A nanobody against a Sphingobacteriaceae rhodanese, swap by swap

The starting design was a nanobody of 115 residues, seated against several loops and the adjoining helices of a rhodanese, or thiosulfate sulfurtransferase, from Sphingobacteriaceae. All structures and binding outcomes here were computed, and none was measured in an experiment.

The target sequence: MARIIKFEKNDCAPCAQVSAYLDQKGLSYETINPFDQPDLAAKFKIRTVPTVLVLENEEIQQRIIGFKPEELATIAL

The starting nanobody: QLQLVESGGGLVQAGGSMRLSCAASRNIIFIEFGWHRQAPGKQRELVAKISGSRTDYADSVKGRFTISRDNTKNTVYLQMNSLKVEDTAVYYCAAYDIDQYFLYWGQGTQVTVSS

Co-folded model of the target and the binder:
């Protein structure tokens, strides 16, 4: 089962757009603020928010930077 | 692009004080800053953050550490007082450009507190 992580911050309109998209598609995801968990931001080399990672067996299969509906649509249910 | 240059780290005796600086390459008015640290064998953790006039601190440093900013010098400071051996870590300046949704990470400066 794929693990979906969305890196986000407050006061971030595109972050809210990504959340709305994922919620509408019925996808389960974790949310991480890179300032609150900087070890994870460093591990995954997060440089922008929102960034969505799709992981399989702890390996990154997709990295989607920003609100990109076309790329988000490729996430398998 | 935002470049961050950290300074002020080094060796200090327990009970002493030290000030870290993080100089930014451009105007910081819409930039949120954080100081993080990573002690040997531990995960990197948030120490302090500042957004506008709002500040927030990890419980382990409240009352001892103060984050501040000088917009005229495009610089953020971490004043560390009453230092303990447990404060020994690499300290990282971090910035978030609120308008561009971009995160910037410093390279770190070593702080060593000797007993």
């Amino acid at each position: 089962m794929a693990r979906i992580i969305k890196f986000e911050k407050n006061d971030c309109a595109p972050c809210a757009q990504v959340s709305a998209y994922l919620d509408q598609k019925g996808l389960s995801y974790e949310t991480i603020n890179p300032f609150d968990q900087p070890d994870l931001a460093a591990k995954f080399k997060i440089r922008t928010v929102p960034t969505v990672l799709v992981l399989e067996n702890e390996e990154i299969q997709q990295r989607i930077i920003g609100f990109k509906p076309e790329e988000l649509a490729t996430i398998a249910l | 692009q935002l470049q961050l240059v950290e300074s002020g780290g080094g060796l200090v005796q327990a009970g002493g004080s030290m000030r870290l600086s993080c100089a930014a390459s451009r105007n910081i008015i819409f930039i949120e800053f954080g100081w993080h640290r990573q002690a040997p064998g531990k995960q990197r953790e948030l120490v302090a953050k500042i957004s506008g006039s709002r500040t927030d601190y990890a419980d382990s440093v409240k009352g001892r550490f103060t984050i501040s900013r000088d917009n005229t010098k495009n610089t953020v400071y971490l004043q560390m007082n009453s230092l303990k051996v447990e404060d020994t870590a690499v300290y990282y300046c971090a910035a978030y450009d609120i308008d561009q949704y971009f995160l910037y990470w410093g390279q770190g400066t070593q702080v060593t507190v000797s007993s």

Residues are numbered sequentially along each chain, without an antibody scheme. The binder gathered around the target's F35, touching it with E32 in CDR1, H36 in the framework, and A94, Y96 and L103 in CDR3. Its Y101 and L103 also made backbone hydrogen bonds with the target's V49 and R47, while its framework W105 lay against P34, P38 and A41. Salt bridges joined binder E32 to target K9 and binder K49 to target D36. Each candidate was compared with its parent, the best design up to that point.

Adding E32S to the binder was predicted to make binding far weaker. The glutamate had paired with the target's K9 and leaned on F35, and with serine the nanobody could not be placed reliably. A short, neutral side chain presumably could not replace that charge pair.

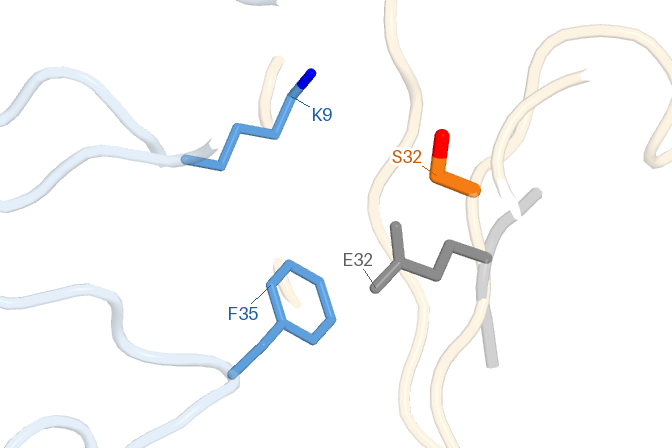
E32S beside target K9 and F35, with the old side chain in gray, the new one in orange and target residues in blue. In every panel, a dashed line is a polar contact in that particular model; a bond that most other predictions lack is treated as absent in the text.

S51D, in CDR2, probably left the binder holding the target more tightly. The serine had made no lasting contact. The aspartate sat near a like charge, the target's D11, and binder Q43 lost its hydrogen bond to target D39, so the contacts did not explain the gain. This candidate became the parent.

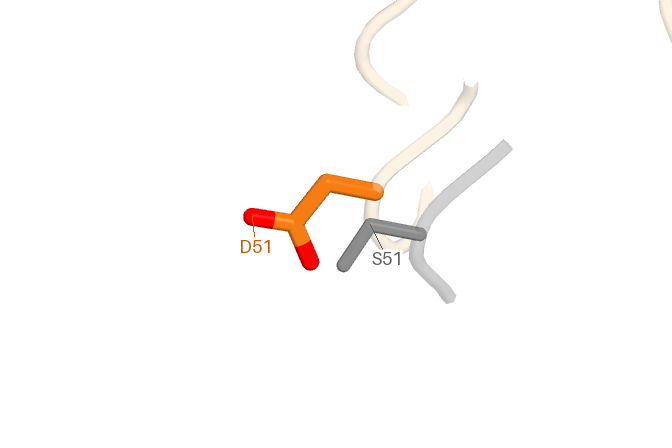
S51D, with no target residue near enough to be drawn.

When L103D was introduced, the modelled complex was far weaker. Leucine had nestled among the target's P34, F35, I46, R47 and T48, and the variant found no dependable binding position. The likely cost was putting a charge into a largely nonpolar pocket.

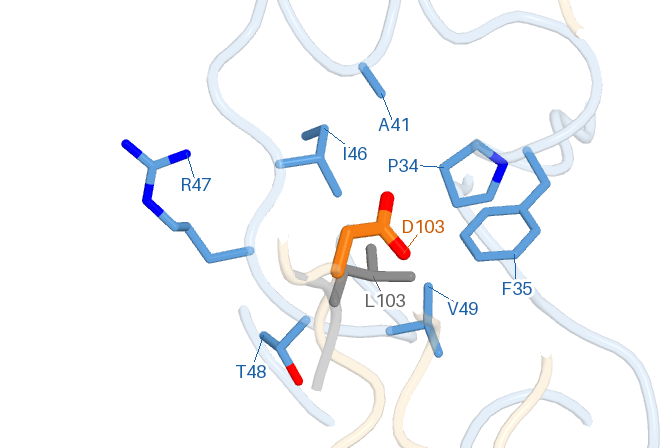
L103D overlaid on the parent's pose, among target P34, F35, I46, R47 and T48.

The next candidate combined E32Q and Y101Q, and was expected to bind far more weakly than the parent. Its placement was too uncertain to read new contacts. Glutamine removed the charge facing target K9, and also replaced the ring lying on target C12, P14 and V49. The earlier serine swap cast suspicion on position 32, but this pair could not separate the effects.

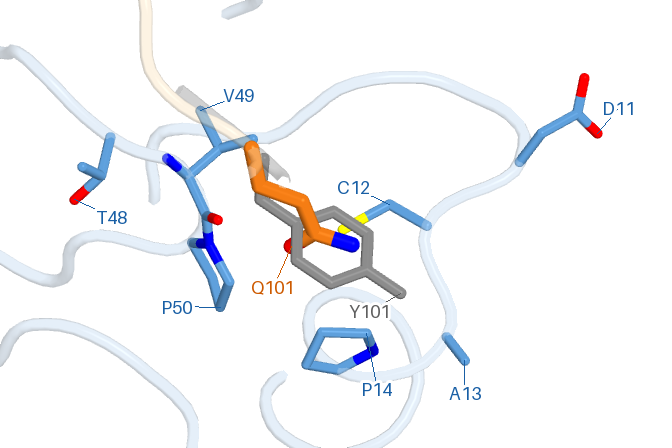
Y101Q near target C12, P14, T48 and V49.

With L103W, the binder's predicted affinity fell sharply, and no convincing arrangement of the complex emerged. Tryptophan is hydrophobic, but its double ring was probably too large for the space leucine had filled beside the target's P34 and F35.

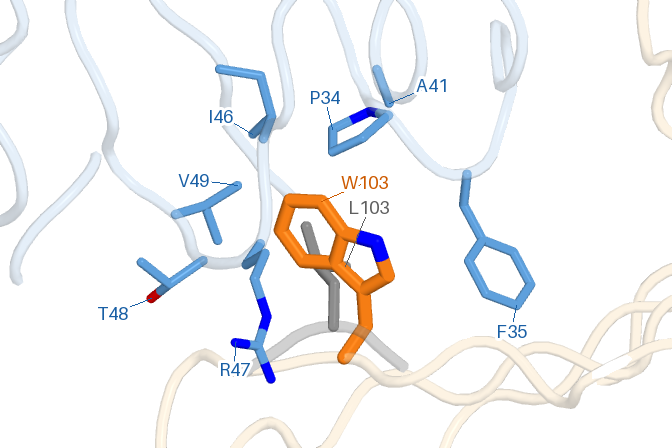
L103W among target P34, F35, A41 and I46.

Adding Y101N made about no difference to computed binding. Asparagine gave up the tyrosine's contacts with target C12 and P14, but still touched V49 and kept the backbone hydrogen bonds to T48 and V49. This suggested that the main chain mattered more here than the ring. The parent kept its tyrosine.

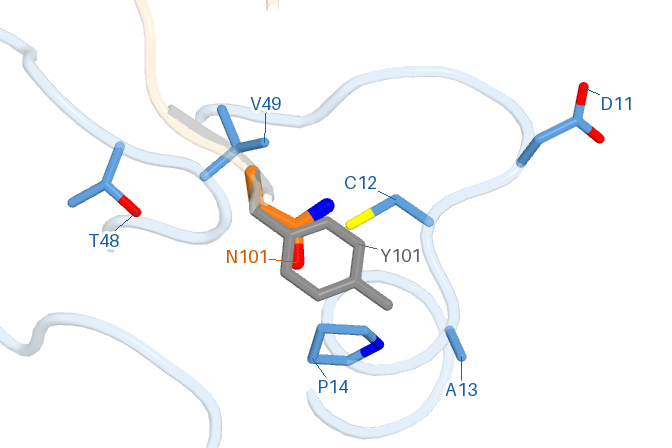
Y101N alongside target C12, P14, T48 and V49.

Together, E32R and L103Y probably left the binder holding on far less tightly. No trustworthy pose was found. Arginine put a positive charge where glutamate had paired with the target's K9, and tyrosine brought a bulky, polar-tipped ring to the leucine's pocket. Either could have been responsible.

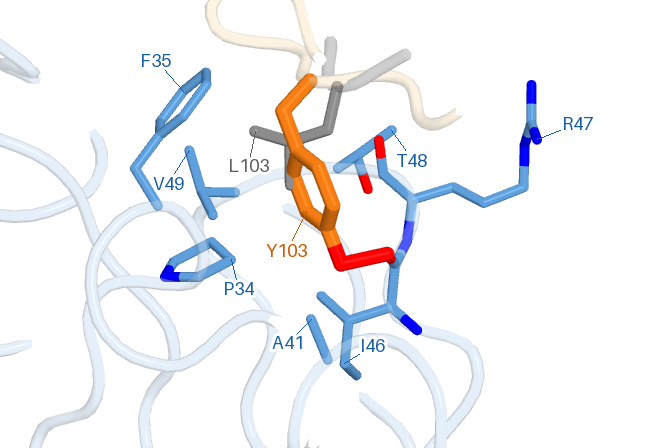
L103Y among target P34, F35, A41, I46 and R47.

When L103Y was introduced alone, the predicted complex was again far weaker, with no settled geometry. This swap was therefore enough to do the damage even with E32 present. The pocket by target P34 and F35 may have lacked room, or a hydrogen-bonding partner, for the hydroxyl.

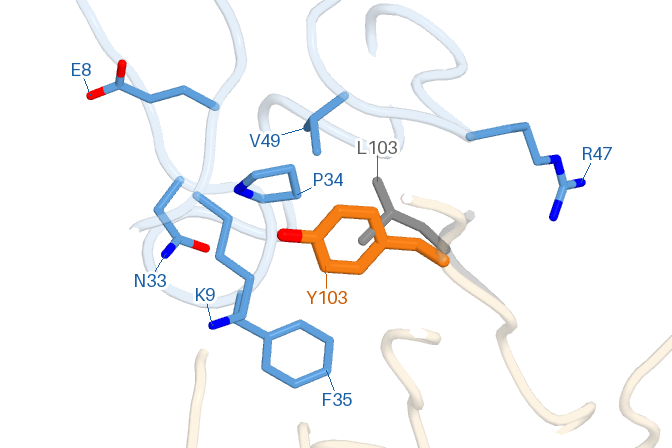
L103Y near target K9, P34, F35, R47 and V49.

The candidate carrying I98K, in CDR3, was computed to bind more strongly than the parent. Isoleucine had had no stable partner, whereas lysine lay against the target's D11 and formed a salt bridge with it. Binder Y96 also gained a hydrogen bond to the D11 backbone. Pairing with this acidic residue plausibly extended the interface, and I98K joined S51D in the parent.

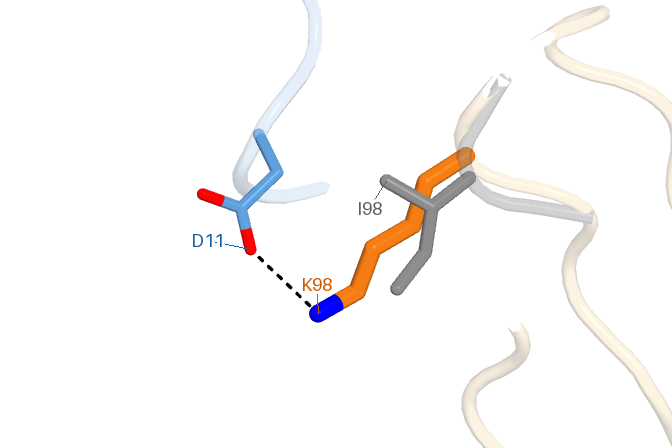
I98K beside target D11.

With F102L and L103F, predicted affinity held about steady. At 102, leucine only grazed target R47 and T48, where phenylalanine had rested on T48. At 103, the new ring kept the backbone bond to target R47 and reached K9 and V49, but lost I46. Around target D11, the K98 packing, the Y96 hydrogen bond and the close approach of D51 all disappeared. A ring without a hydroxyl thus seemed tolerable at 103, at least in this pairing, but the parent stayed as it was.

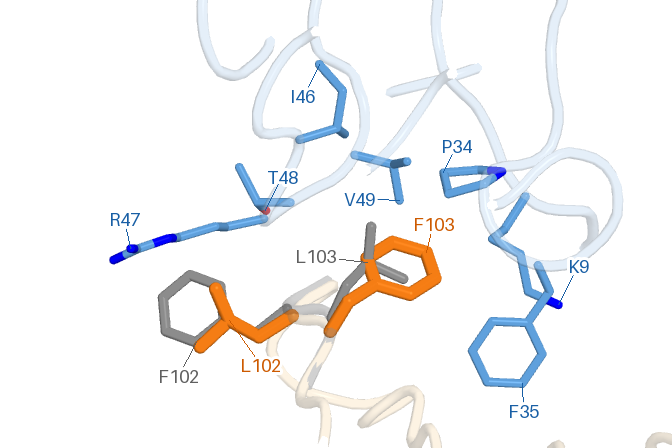
L103F and F102L with target K9, P34, F35, R47, T48 and V49.

Adding Q100T and L103I, both in CDR3, was predicted to tighten binding. Threonine, like the glutamine before it, only brushed target T48. Isoleucine touched less of the pocket than leucine, keeping P34 and the backbone bond to R47, while binder W105 recovered a hydrogen bond to the target's I46 backbone that the starting design had shown. The branched side chain may have let its neighbours settle better, though neither swap was tested alone. Both were carried forward.

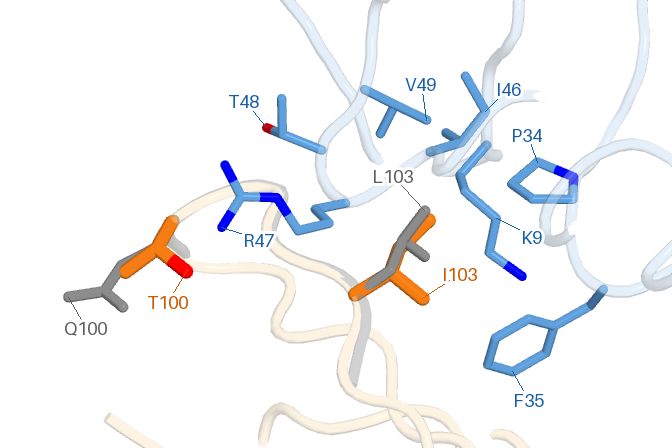
L103I and Q100T with target P34, F35, I46, R47 and T48.

Y101N, tried on this new parent, probably left binding about as tight as before. Again the contacts with target C12 and P14 went and the backbone bonds stayed. Binder I103 gained contact with target R47, while the K98 salt bridge and Y96 hydrogen bond to target D11 were lost, with no clear net cost. The swap was not kept.

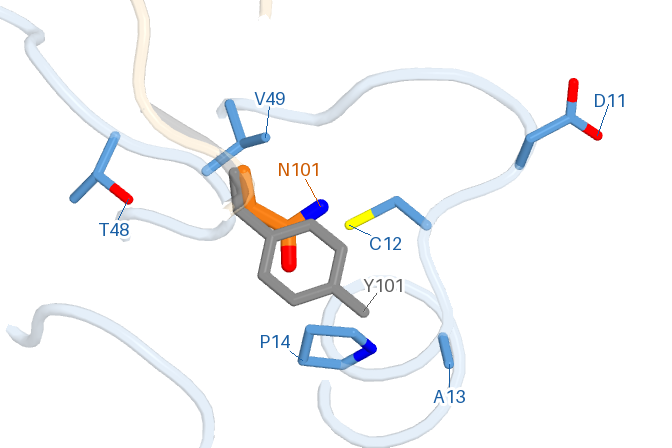
Y101N near target D11, C12, P14 and V49.

When G34K was introduced in CDR1, the modelled complex became far weaker. Glycine had scarcely met the target's F35. Lysine pressed against that ring and brought its positive charge close to target K9. The surroundings shifted too: binder I103 and W105 gained contacts, but E32, H36 and Q43 lost their packing on target F35, P38 and D39, respectively. Crowding and repulsion were the likely causes.

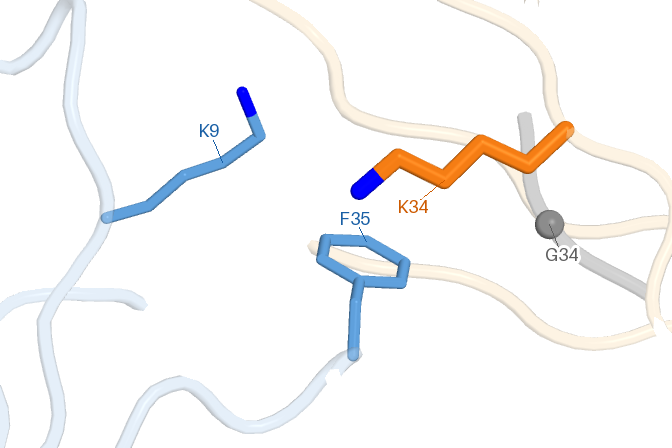
G34K beside target K9 and F35.

A candidate with D51R and Y96W was expected to bind far more weakly than the parent, and it could not be positioned with any certainty. Tyrosine had fitted against target K9, F35 and V49 and hydrogen-bonded to the D11 backbone, a setting that tryptophan may have overfilled. The charge reversal at 51, near target D11, could also have contributed.

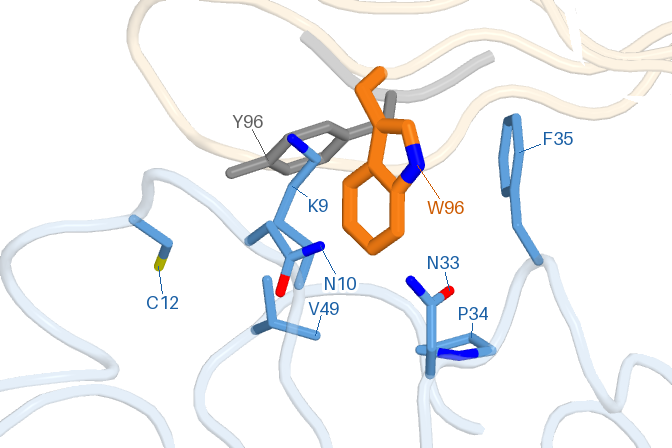
Y96W among target K9, C12, F35 and V49.

With Y101L, computed affinity stayed about level. Leucine preserved the contacts with target C12, P14 and V49, along with the backbone bonds to T48 and V49. As with asparagine, the main chain appeared to do the important work, and the parent was unchanged.

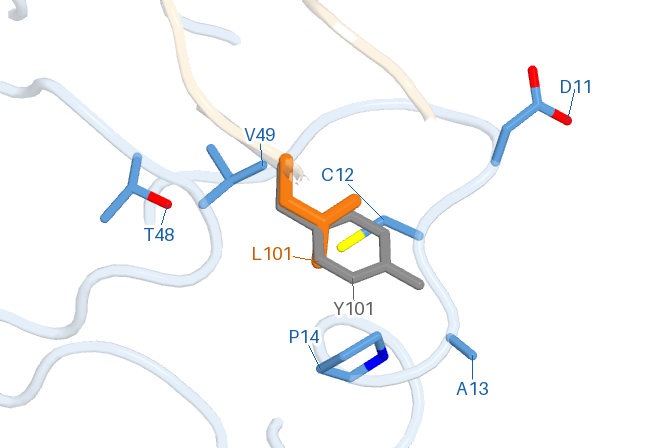
Y101L alongside target C12, P14, T48 and V49.

Adding F30R in CDR1 and F102L in CDR3 was predicted to make binding tighter. Neither phenylalanine nor arginine at 30 engaged the target consistently. Leucine at 102 traded packing on target T48 for a light touch on R47 and T48, and neighbouring I103 gained contact with R47. These small shifts did not clearly explain the gain or assign it to either swap. Both were kept.

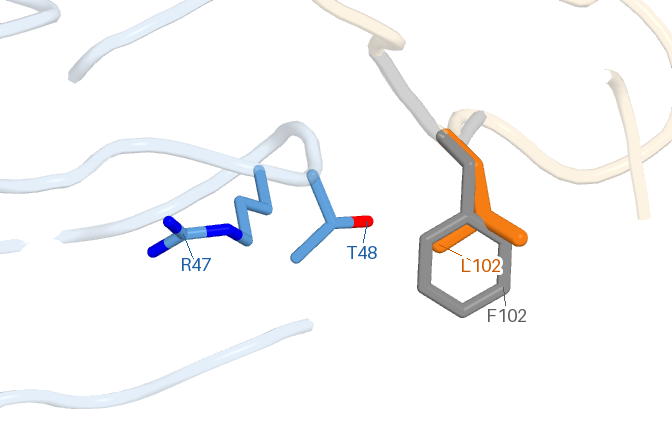
F102L beside target R47 and T48.

That candidate was the best overall. It carried F30R, S51D, I98K, Q100T, F102L and L103I, had a confidently modelled interface, and was predicted to bind far better than the starting design.

Its sequence: QLQLVESGGGLVQAGGSMRLSCAASRNIIRIEFGWHRQAPGKQRELVAKIDGSRTDYADSVKGRFTISRDNTKNTVYLQMNSLKVEDTAVYYCAAYDKDTYLIYWGQGTQVTVSS

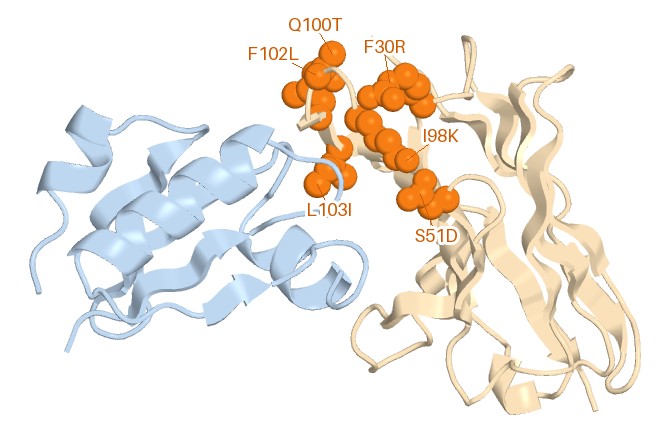
The whole final complex, with the target in pale blue, the binder in pale orange and side chains that differ from the start as orange spheres.

For this target, the predictions favored a binder that surrounds F35 without crowding it and meets the nearby charges, with glutamate at binder position 32 facing K9 and lysine at 98 facing D11. At 103 they favored a medium-sized hydrophobic side chain, with isoleucine in the best design and leucine or phenylalanine also accommodated. Position 101 seemed to serve mainly through its backbone, accepting tyrosine, leucine or asparagine. Binder H36, K49, A94, Y96 and W105 remained in the interface, though none was tested alone. Aspartate at 51 helped for unclear reasons, and R30, T100 and L102 were supported only in paired swaps.

The predictions argued against removing the negative charge at 32, putting aspartate, tyrosine or tryptophan at 103, or replacing the binder's G34 with a long, positive side chain. They also disfavored arginine at 51 combined with tryptophan at 96.